Biochemist: The target is mouse trafficking protein particle complex subunit 3, part of the TRAPP vesicle-trafficking complex, and the design is a 68-residue minibinder.

Target: MSRQANRGTESKKMSSELFTLTYGALVTQLCKDYENDEDVNKQLDRMGYNIGVRLIEDFLARSNVGRCHDFRETADVIAKVAFKMYLGITPSITNWSPAGDEFSLILENNPLVDFVELPDNHSALIYSNLLCGVLRGALEMVQMAVEAKFVQDTLKGDGVTEIRMRFIRRIEDNLPAGEE

Starting binder: SNERLKKLTQQIYEELKKILKSPDIVKELEKVKNDPDAFMAKAMVLGRSEDLSAEEIVKALKRIMAQQ

Modelled complex:
């Protein structure tokens, strides 16, 4: 329950939630189909990866974003363009590592979890783990190998929701390393 | 495992068909209802344009879960 008098913003936010509904049904059914949260987390990551590979074509076509030249520019595009386009939010970018190869996305609100209460018996579930897969798959298609993982989650009682991003390497000729 | 995800996606599609107001969105989702990854990608691309209320979302989720 909100102490804020005007709730009109929340109503309009909810009117664009086709993906959020679909995602909730997916997670709920996976929790019934798999015995443990770790397997659900793996399925969400795998699906996210395959979604990300497909999504990048739509993103490049609709965003008119040019080639990103480094990881800092990539972080800005992710937070200010990609998350806005698909989830209607603009995460904050914080906590850059000294080498510039890690940063955090801070989500003040996560629309995927607007209708979710996590049962006590799913303490290891990473409900939004699909997002980490999407980031990894989409960035791989633009020749960036990255790691993405949740390090804080408001569904688990944390103060914010946080995804940690780490640059691994650039993919020079669109082949897996070591296969030439 | 892929058969379970395929069946889930088809179930999700059938419930979304009942509440979506845009025939064009329904047609786009129908094209991919048998491919879970493609379905979720299409839903993400199309979802920002659909006018769904919180009440409709909750009702659809409950119906999907009741079909267990």
């Amino acid at each position: 329950m909100s102490r804020q008098a005007n709730r009109g913003t929340e109503s309009k936010k909810m009117s664009s939630e086709l993906f959020t509904l679909t995602y909730g049904a997916l997670v709920t059914q996976l929790c019934k189909d798999y015995e443990n949260d770790e397997d659900v987390n793996k399925q969400l990551d795998r699906m996210g990866y395959n979604i990300g590979v497909r999504l990048i074509e739509d993103f490049l076509a609709r965003s008119n974003v040019g080639r990103c030249h480094d990881f800092r520019e990539t972080a800005d595009v992710i937070a200010k363009v990609a998350f806005k386009m698909y989830l209607g939010i603009t995460p904050s970018i914080t906590n850059w590592s000294p080498a510039g190869d890690e940063f955090s996305l801070i989500l003040e609100n996560n629309p995927l979890v607007d209708f979710v209460e996590l049962p006590d018996n799913h303490s290891a579930l990473i409900y939004s783990n699909l997002l980490c897969g999407v980031l990894r798959g989409a960035l791989e298609m633009v020749q960036m190998a990255v790691e993405a993982k949740f390090v804080q989650d408001t569904l688990k009682g944390d103060g914010v929701t946080e995804i940690r991003m780490r640059f691994i390497r650039r993919i020079e000729d669109n082949l897996p390393a070591g296969e030439e | 495992s892929n058969e379970r995800l395929k069946k889930l996606t088809q179930q999700i599609y059938e419930e979304l068909k009942k509440i979506l107001k845009s025939p064009d969105i329904v047609k786009e989702l129908e094209k991919v209802k048998n491919d879970p990854d493609a379905f979720m990608a299409k839903a993400m691309v199309l979802g920002r344009s659909e006018d769904l209320s919180a009440e409709e979302i909750v009702k659809a989720l409950k119906r999907i879960m009741a079909q267990q």

What is the site like?

Structural biologist: It is mostly helical, with nonpolar side chains among charged and polar ones. All structures and outcomes here come from computational prediction, not measurement. Each mutant is built on, and compared with, the best design so far.

Biochemist: How does R48F change affinity?

Structural biologist: It probably leaves it unchanged, so it isn't kept. The binder's loop arginine only grazes the target, whereas phenylalanine meets target Arg62 and Met85. The binder also shifts and loses helix 1 contacts, perhaps cancelling any gain.

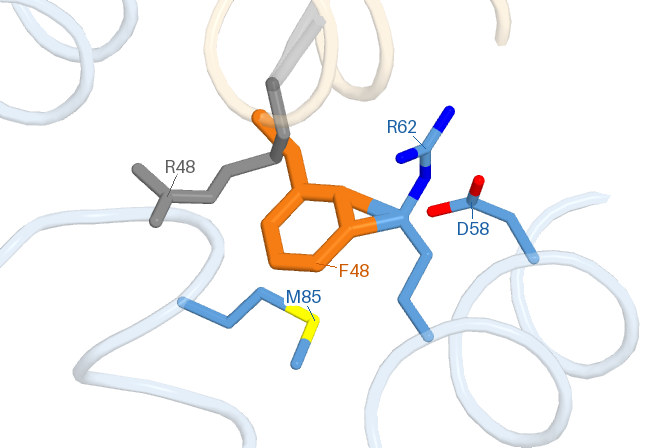
R48F near target Asp58, Arg62 and Met85, with the old binder overlaid on the new pose (old side chain gray, new orange, target blue). Each close-up shows one of several predicted models, with close polar atoms joined by dashes; some don't hold up in repeat predictions, and the text doesn't count them.

Biochemist: Which binds more strongly, the A41M, V45Y mutant or the starting design?

Structural biologist: Neither; they are predicted to be equivalent. On binder helix 3, Met41 touches target Ile51 and Arg54 as alanine does, while Tyr45 keeps target Asp58 and adds Arg62. Neighbouring binder residues lose contacts.

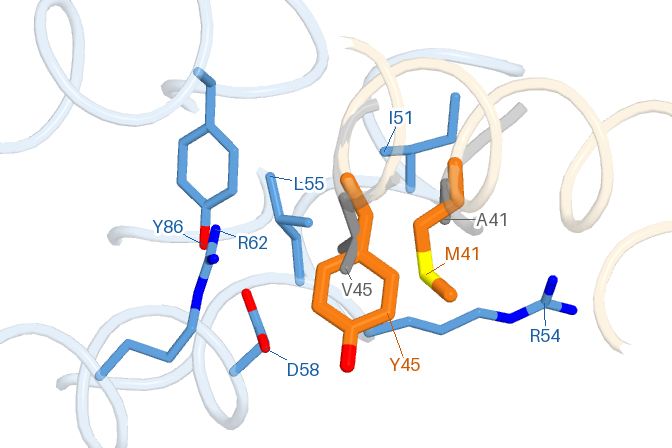
V45Y and A41M beside target Ile51, Arg54, Asp58 and Arg62.

Biochemist: Would L8R, M40F and R48F together hurt binding?

Structural biologist: No, no real effect is predicted. In a shifted pose, binder position 8 loses target Leu26, and position 40 loses target Tyr23 and Ile51. New backbone hydrogen bonds from binder residues 47 to 49 to target Ser15 may compensate.

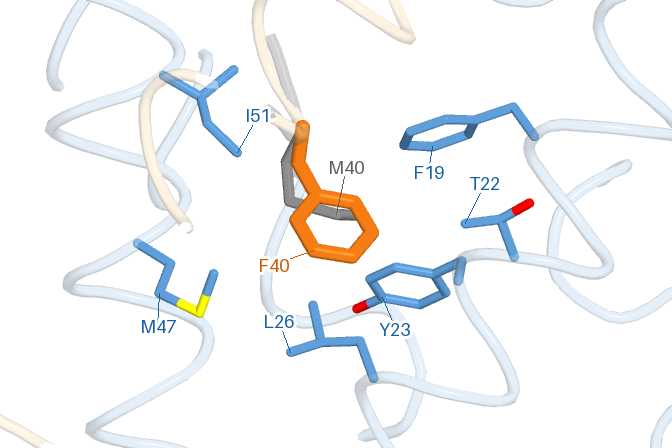
M40F among target Phe19, Thr22, Tyr23, Leu26 and Ile51.

Biochemist: Assume A41F, M44L and L61I are introduced. Does binding drop?

Structural biologist: No, it's predicted to rise slightly, and all three carry forward. Binder Phe41 reaches beyond target Ile51 and Arg54 to Leu55, while Leu44 retains target Phe19, Leu55 and Tyr86. The pose shifts, and position 61 on helix 4 trades target Ala25 for Leu21. Nonpolar packing may be closer, but no single edit can take the credit.

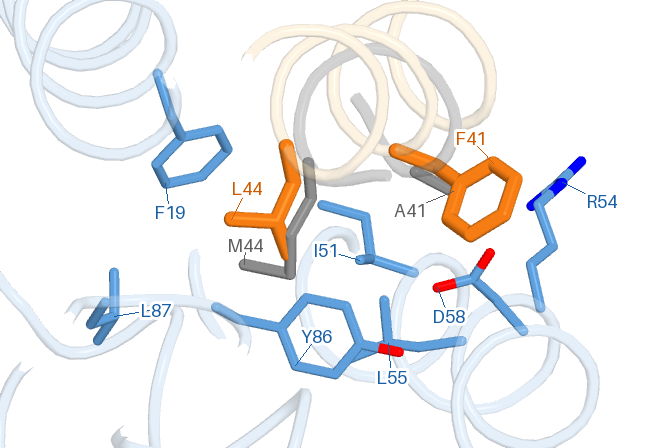
M44L and A41F against target Phe19, Ile51, Arg54, Leu55 and Tyr86.

Biochemist: Is M40L a gain-of-affinity edit?

Structural biologist: Yes, predicted affinity improves, and it is kept. Both side chains lie against target Phe19, Thr22, Tyr23 and Leu26, but leucine touches Ile51 in place of Met47. Its branched, less flexible shape probably suits this largely hydrophobic pocket.

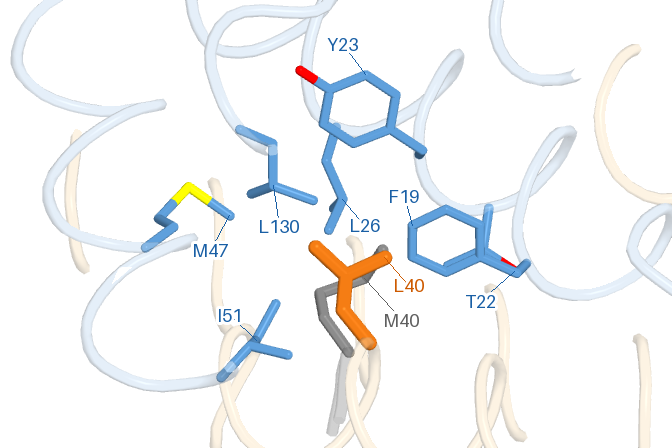
M40L among target Phe19, Thr22, Tyr23, Leu26, Met47 and Ile51.

Biochemist: What do S1G and E50P do to affinity?

Structural biologist: Little change is predicted, so neither stays. The binder's first residue gives up packing against target Asp33 and Tyr34. Loop position 50, previously without a steady partner, meets target Met14, possibly an even trade.

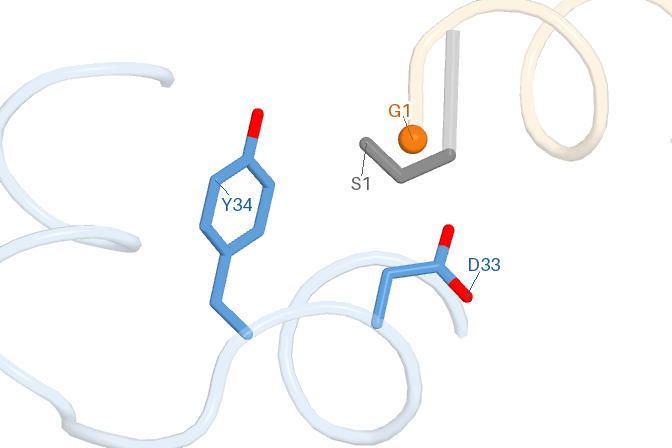
S1G near target Asp33 and Tyr34.

Biochemist: How does the S53T, V58K mutant rank against the best design so far?

Structural biologist: It is predicted to bind slightly more strongly, and both edits stay. Binder loop position 53 has no lasting contact either way. On helix 4, Lys58 preserves valine's contact with target Leu21 and adds a salt bridge to Glu117. Lysine's hydrocarbon stem and charged tip plausibly suit that pair, though its effect isn't isolated.

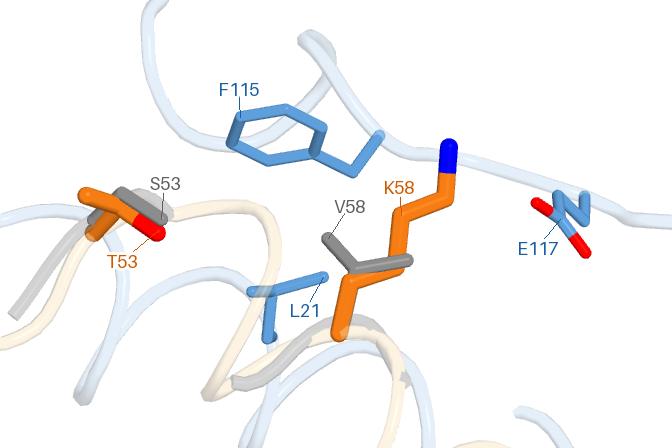
V58K and S53T with target Leu21, Phe115 and Glu117.

Biochemist: Would S1G, F41A and L44F hurt how the binder sticks?

Structural biologist: Yes, they're predicted to hurt badly. Binder Gly1 lets go of target Asp33 and Tyr34, and Ala41 loses target Ile51 and Leu55. Phe44 keeps leucine's partners and adds target Leu87, while binder Leu5 loses its packing. The ring may be too bulky there, though the combination could be responsible.

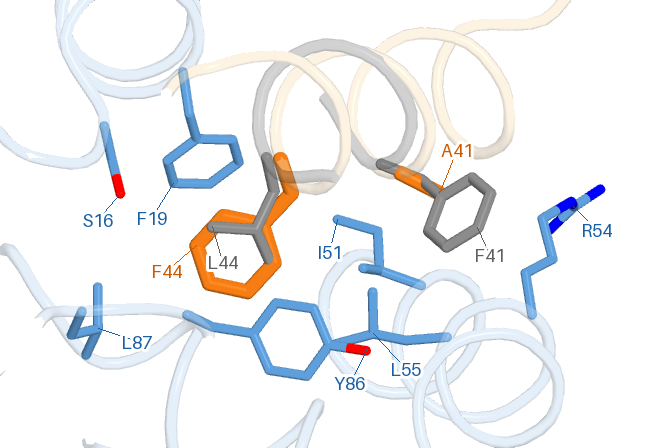
L44F and F41A with target Phe19, Ile51, Leu55, Tyr86 and Leu87.

Biochemist: Suppose I12V and I57M go in. Does binding fall?

Structural biologist: Yes, it's predicted to fall sharply. On helix 1, binder Val12 still touches target Thr22. On helix 4, Met57 exchanges target Leu18 for Thr20 and Phe115, and binder Ser1 loses its contacts. These changes don't readily explain so large a drop.

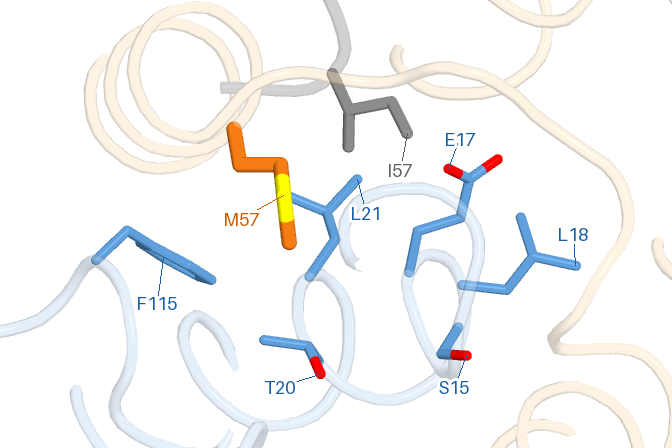
I57M beside target Glu17, Leu18, Thr20, Leu21 and Phe115.

Biochemist: Does R48F with Q68A gain affinity?

Structural biologist: No, predicted affinity declines. Binder position 48 goes from skimming target Lys12 and Lys13 to resting against Met14, Ser15 and Leu18, while terminal position 68 remains marginal. Binder Ser1 releases target Asp33 and Tyr34, so the loop's new contacts may come at a cost elsewhere.

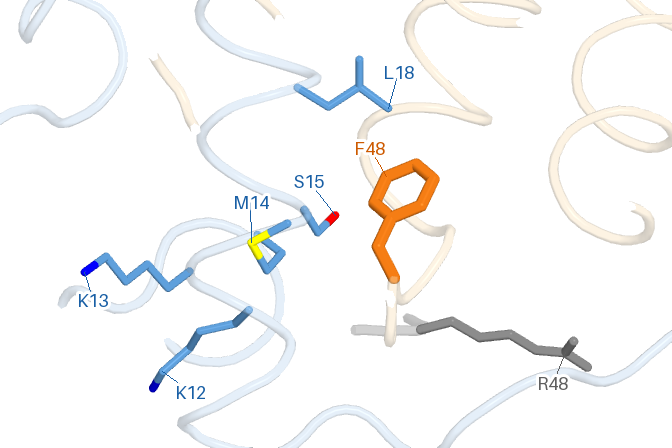
R48F near target Lys12, Lys13, Met14, Ser15 and Leu18.

Biochemist: How do R4K, F41A and Q68A affect affinity?

Structural biologist: They are predicted to leave it about the same. Binder Lys4 preserves arginine's salt bridge to target Asp33, Ala41 loses target Leu55, and position 68 stays peripheral. Since F41A is tolerated here and S1G elsewhere, L44F becomes the main suspect in the mutant combining them.

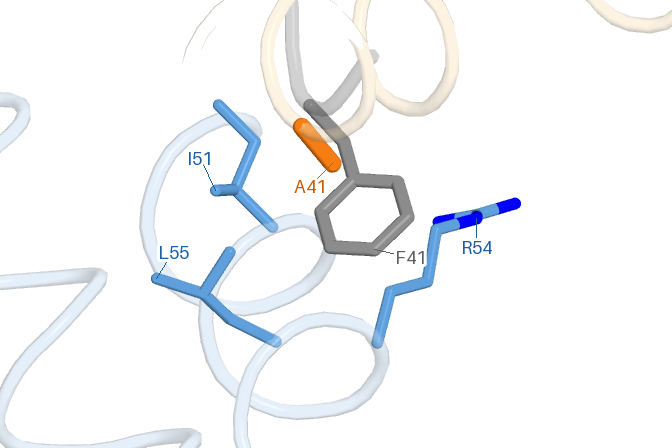
F41A facing target Ile51, Arg54 and Leu55.

Biochemist: Which is stronger, the L8S, F41D, S49D mutant or the best design so far?

Structural biologist: The best design so far, by a wide predicted margin. Binder Ser8 hydrogen-bonds to target Gln29 but loses Ala25 and Leu26. Binder Asp41 forms a salt bridge with target Arg54 but loses Leu55, and the previously free position 49 bonds through its backbone to target Ser15. These polar links apparently cannot replace hydrophobic burial.

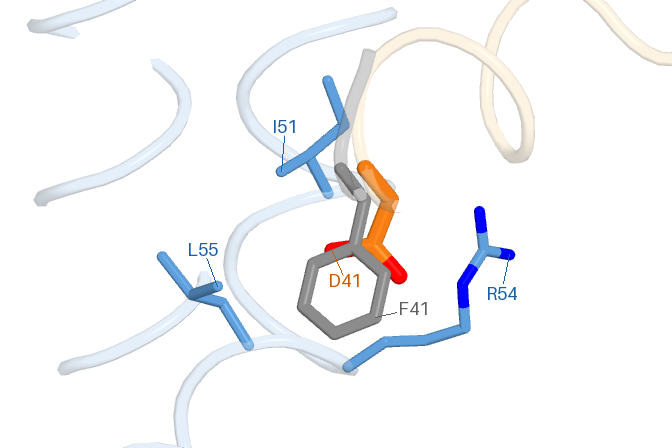
F41D facing target Ile51, Arg54 and Leu55.

Biochemist: Would A38G with L44Q weaken binding?

Structural biologist: Yes, a large loss is predicted, and the binder can't be placed reliably enough to read new contacts. Beforehand, binder Ala38 only brushes target Arg54, while Leu44 nestles among target Phe19, Leu55 and Tyr86. Burying a polar amide there is probably costly, and glycine may also loosen helix 3.

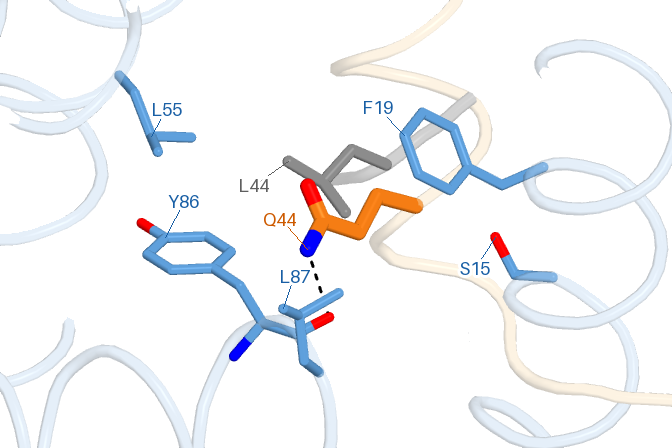
L44Q with target Phe19, Leu55, Tyr86 and Leu87.

Biochemist: With F41A, R48N and A54V, is binding expected to drop?

Structural biologist: No, it's predicted to stay level. Binder Ala41 again loses target Leu55, while the loosely engaged position 48 now hydrogen-bonds to target Met14. On helix 4, Val54 keeps target Glu17 and adds Ala5 and Phe115. The edits aren't kept.

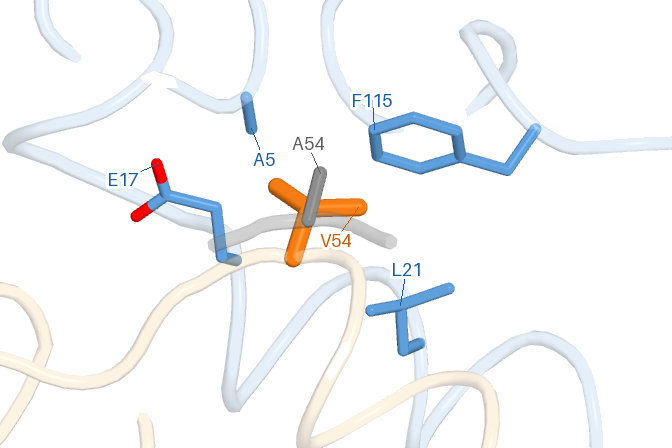
A54V near target Ala5, Glu17, Leu21 and Phe115.

Biochemist: Is S1G, G47N and I57F a gain-of-affinity combination?

Structural biologist: Yes, predicted affinity improves, and all three carry forward. At the end of binder helix 3, where glycine makes scant contact, Asn47 meets target Ser16 and Phe19 and hydrogen-bonds to the backbone of Leu18 and Phe19, possibly capping that helix. Binder Phe57 keeps target Leu18 and Leu21 but leaves Glu17, and Gly1 loses target Tyr34. The cap is an appealing explanation, but Asn47 isn't tested alone.

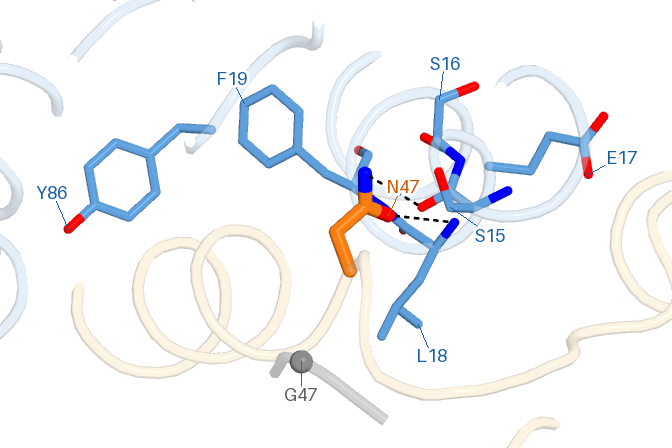
G47N by target Ser16, Leu18 and Phe19, with the old binder overlaid on the new pose.

Biochemist: How do N47G, R48K and M65L change affinity?

Structural biologist: Hardly at all, by prediction, so they aren't adopted. Asparagine's bonds go, but binder Gly47 and Lys48 make backbone bonds with target Ser16 and Ser15, and the lysine also bonds to target Met85. Binder Leu65 keeps target Ala25 and Thr28 but loses Gln29. Either the new bonds compensate, or Asn47 matters less than it seems.

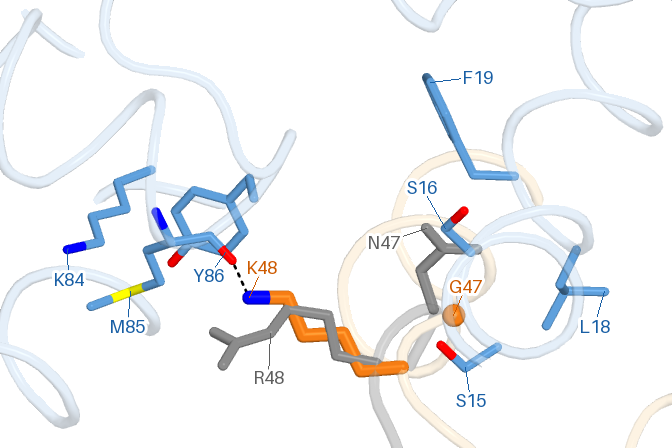
N47G and R48K near target Ser15, Ser16, Phe19 and Met85.

Biochemist: Rank A43I, F57K and K62D together against the best design so far.

Structural biologist: Their predicted binding is equivalent, so nothing is carried over. Binder position 43 extends from target Phe19 to Leu18 and Thr22 as well. Position 57 leaves target Leu18 and Leu21 for Met14 and Ser15, and position 62 loses its salt bridge to target Glu117. The pose moves, perhaps balancing gains and losses.

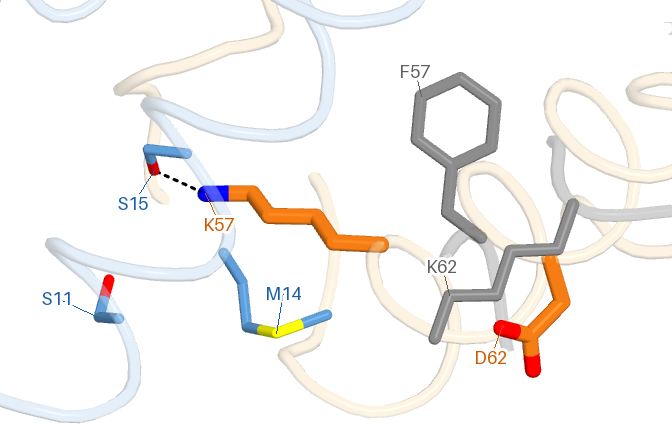
F57K and K62D with target Ser11, Met14 and Ser15, the old binder overlaid on the new pose.

Biochemist: Would A54H hurt binding?

Structural biologist: Yes, it's predicted to hurt. Histidine keeps alanine's contact with target Glu17 and adds Met14, but binder Leu52 comes away from target Leu18. Valine is tolerated here alongside other edits, so the larger, more polar ring may disturb the adjoining loop.

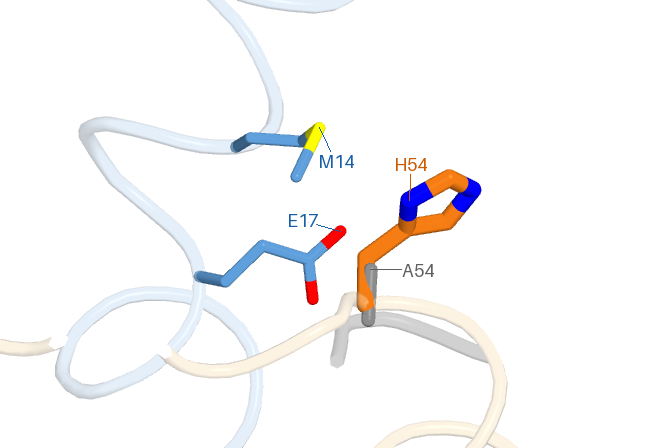
A54H beside target Met14 and Glu17.

Biochemist: Which design is best overall?

Structural biologist: The one carrying S1G, M40L, A41F, M44L, G47N, S53T, I57F, V58K and L61I, which is predicted to bind far better than the start.

Its sequence: GNERLKKLTQQIYEELKKILKSPDIVKELEKVKNDPDAFLFKALVLNRSEDLTAEEFKKAIKRIMAQQ

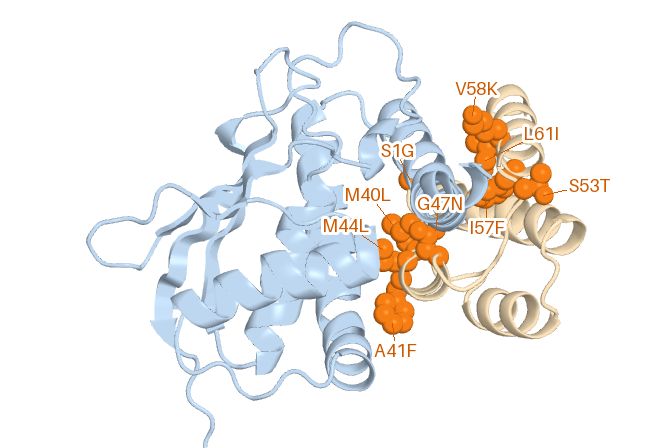
The final complex, with the target pale blue, the binder pale orange and side chains that differ from the start as orange spheres.

Biochemist: So what does this target want from a binder?

Structural biologist: The predictions favor a hydrophobic centre on binder helix 3. Leu40, the only improvement isolated as a single edit, fits among target Phe19, Thr22, Tyr23, Leu26 and Ile51, while Leu44 covers target Phe19, Leu55 and Tyr86. Binder position 41 takes phenylalanine, though alanine can serve. On the flanks, binder Leu5 and Leu8 cover target Leu26, and binder Phe57 covers target Leu18 and Leu21.

Polar contacts line the rim, although their individual worth is untested. Binder Arg4, Asp35 and Asp37 pair with target Asp33, Arg54 and Arg46 respectively, and binder Asn47 bonds to the target backbone. In the final model, binder Lys62 pairs with target Glu117, while Lys58 lies along target Leu21 and Phe115.

The predictions disfavor histidine at binder position 54. From combined edits, they also caution against phenylalanine or glutamine at 44, polar replacements at both 8 and 41, and I12V with I57M. Phenylalanine at loop position 48 adds contacts, but no mutant carrying it is predicted to bind better.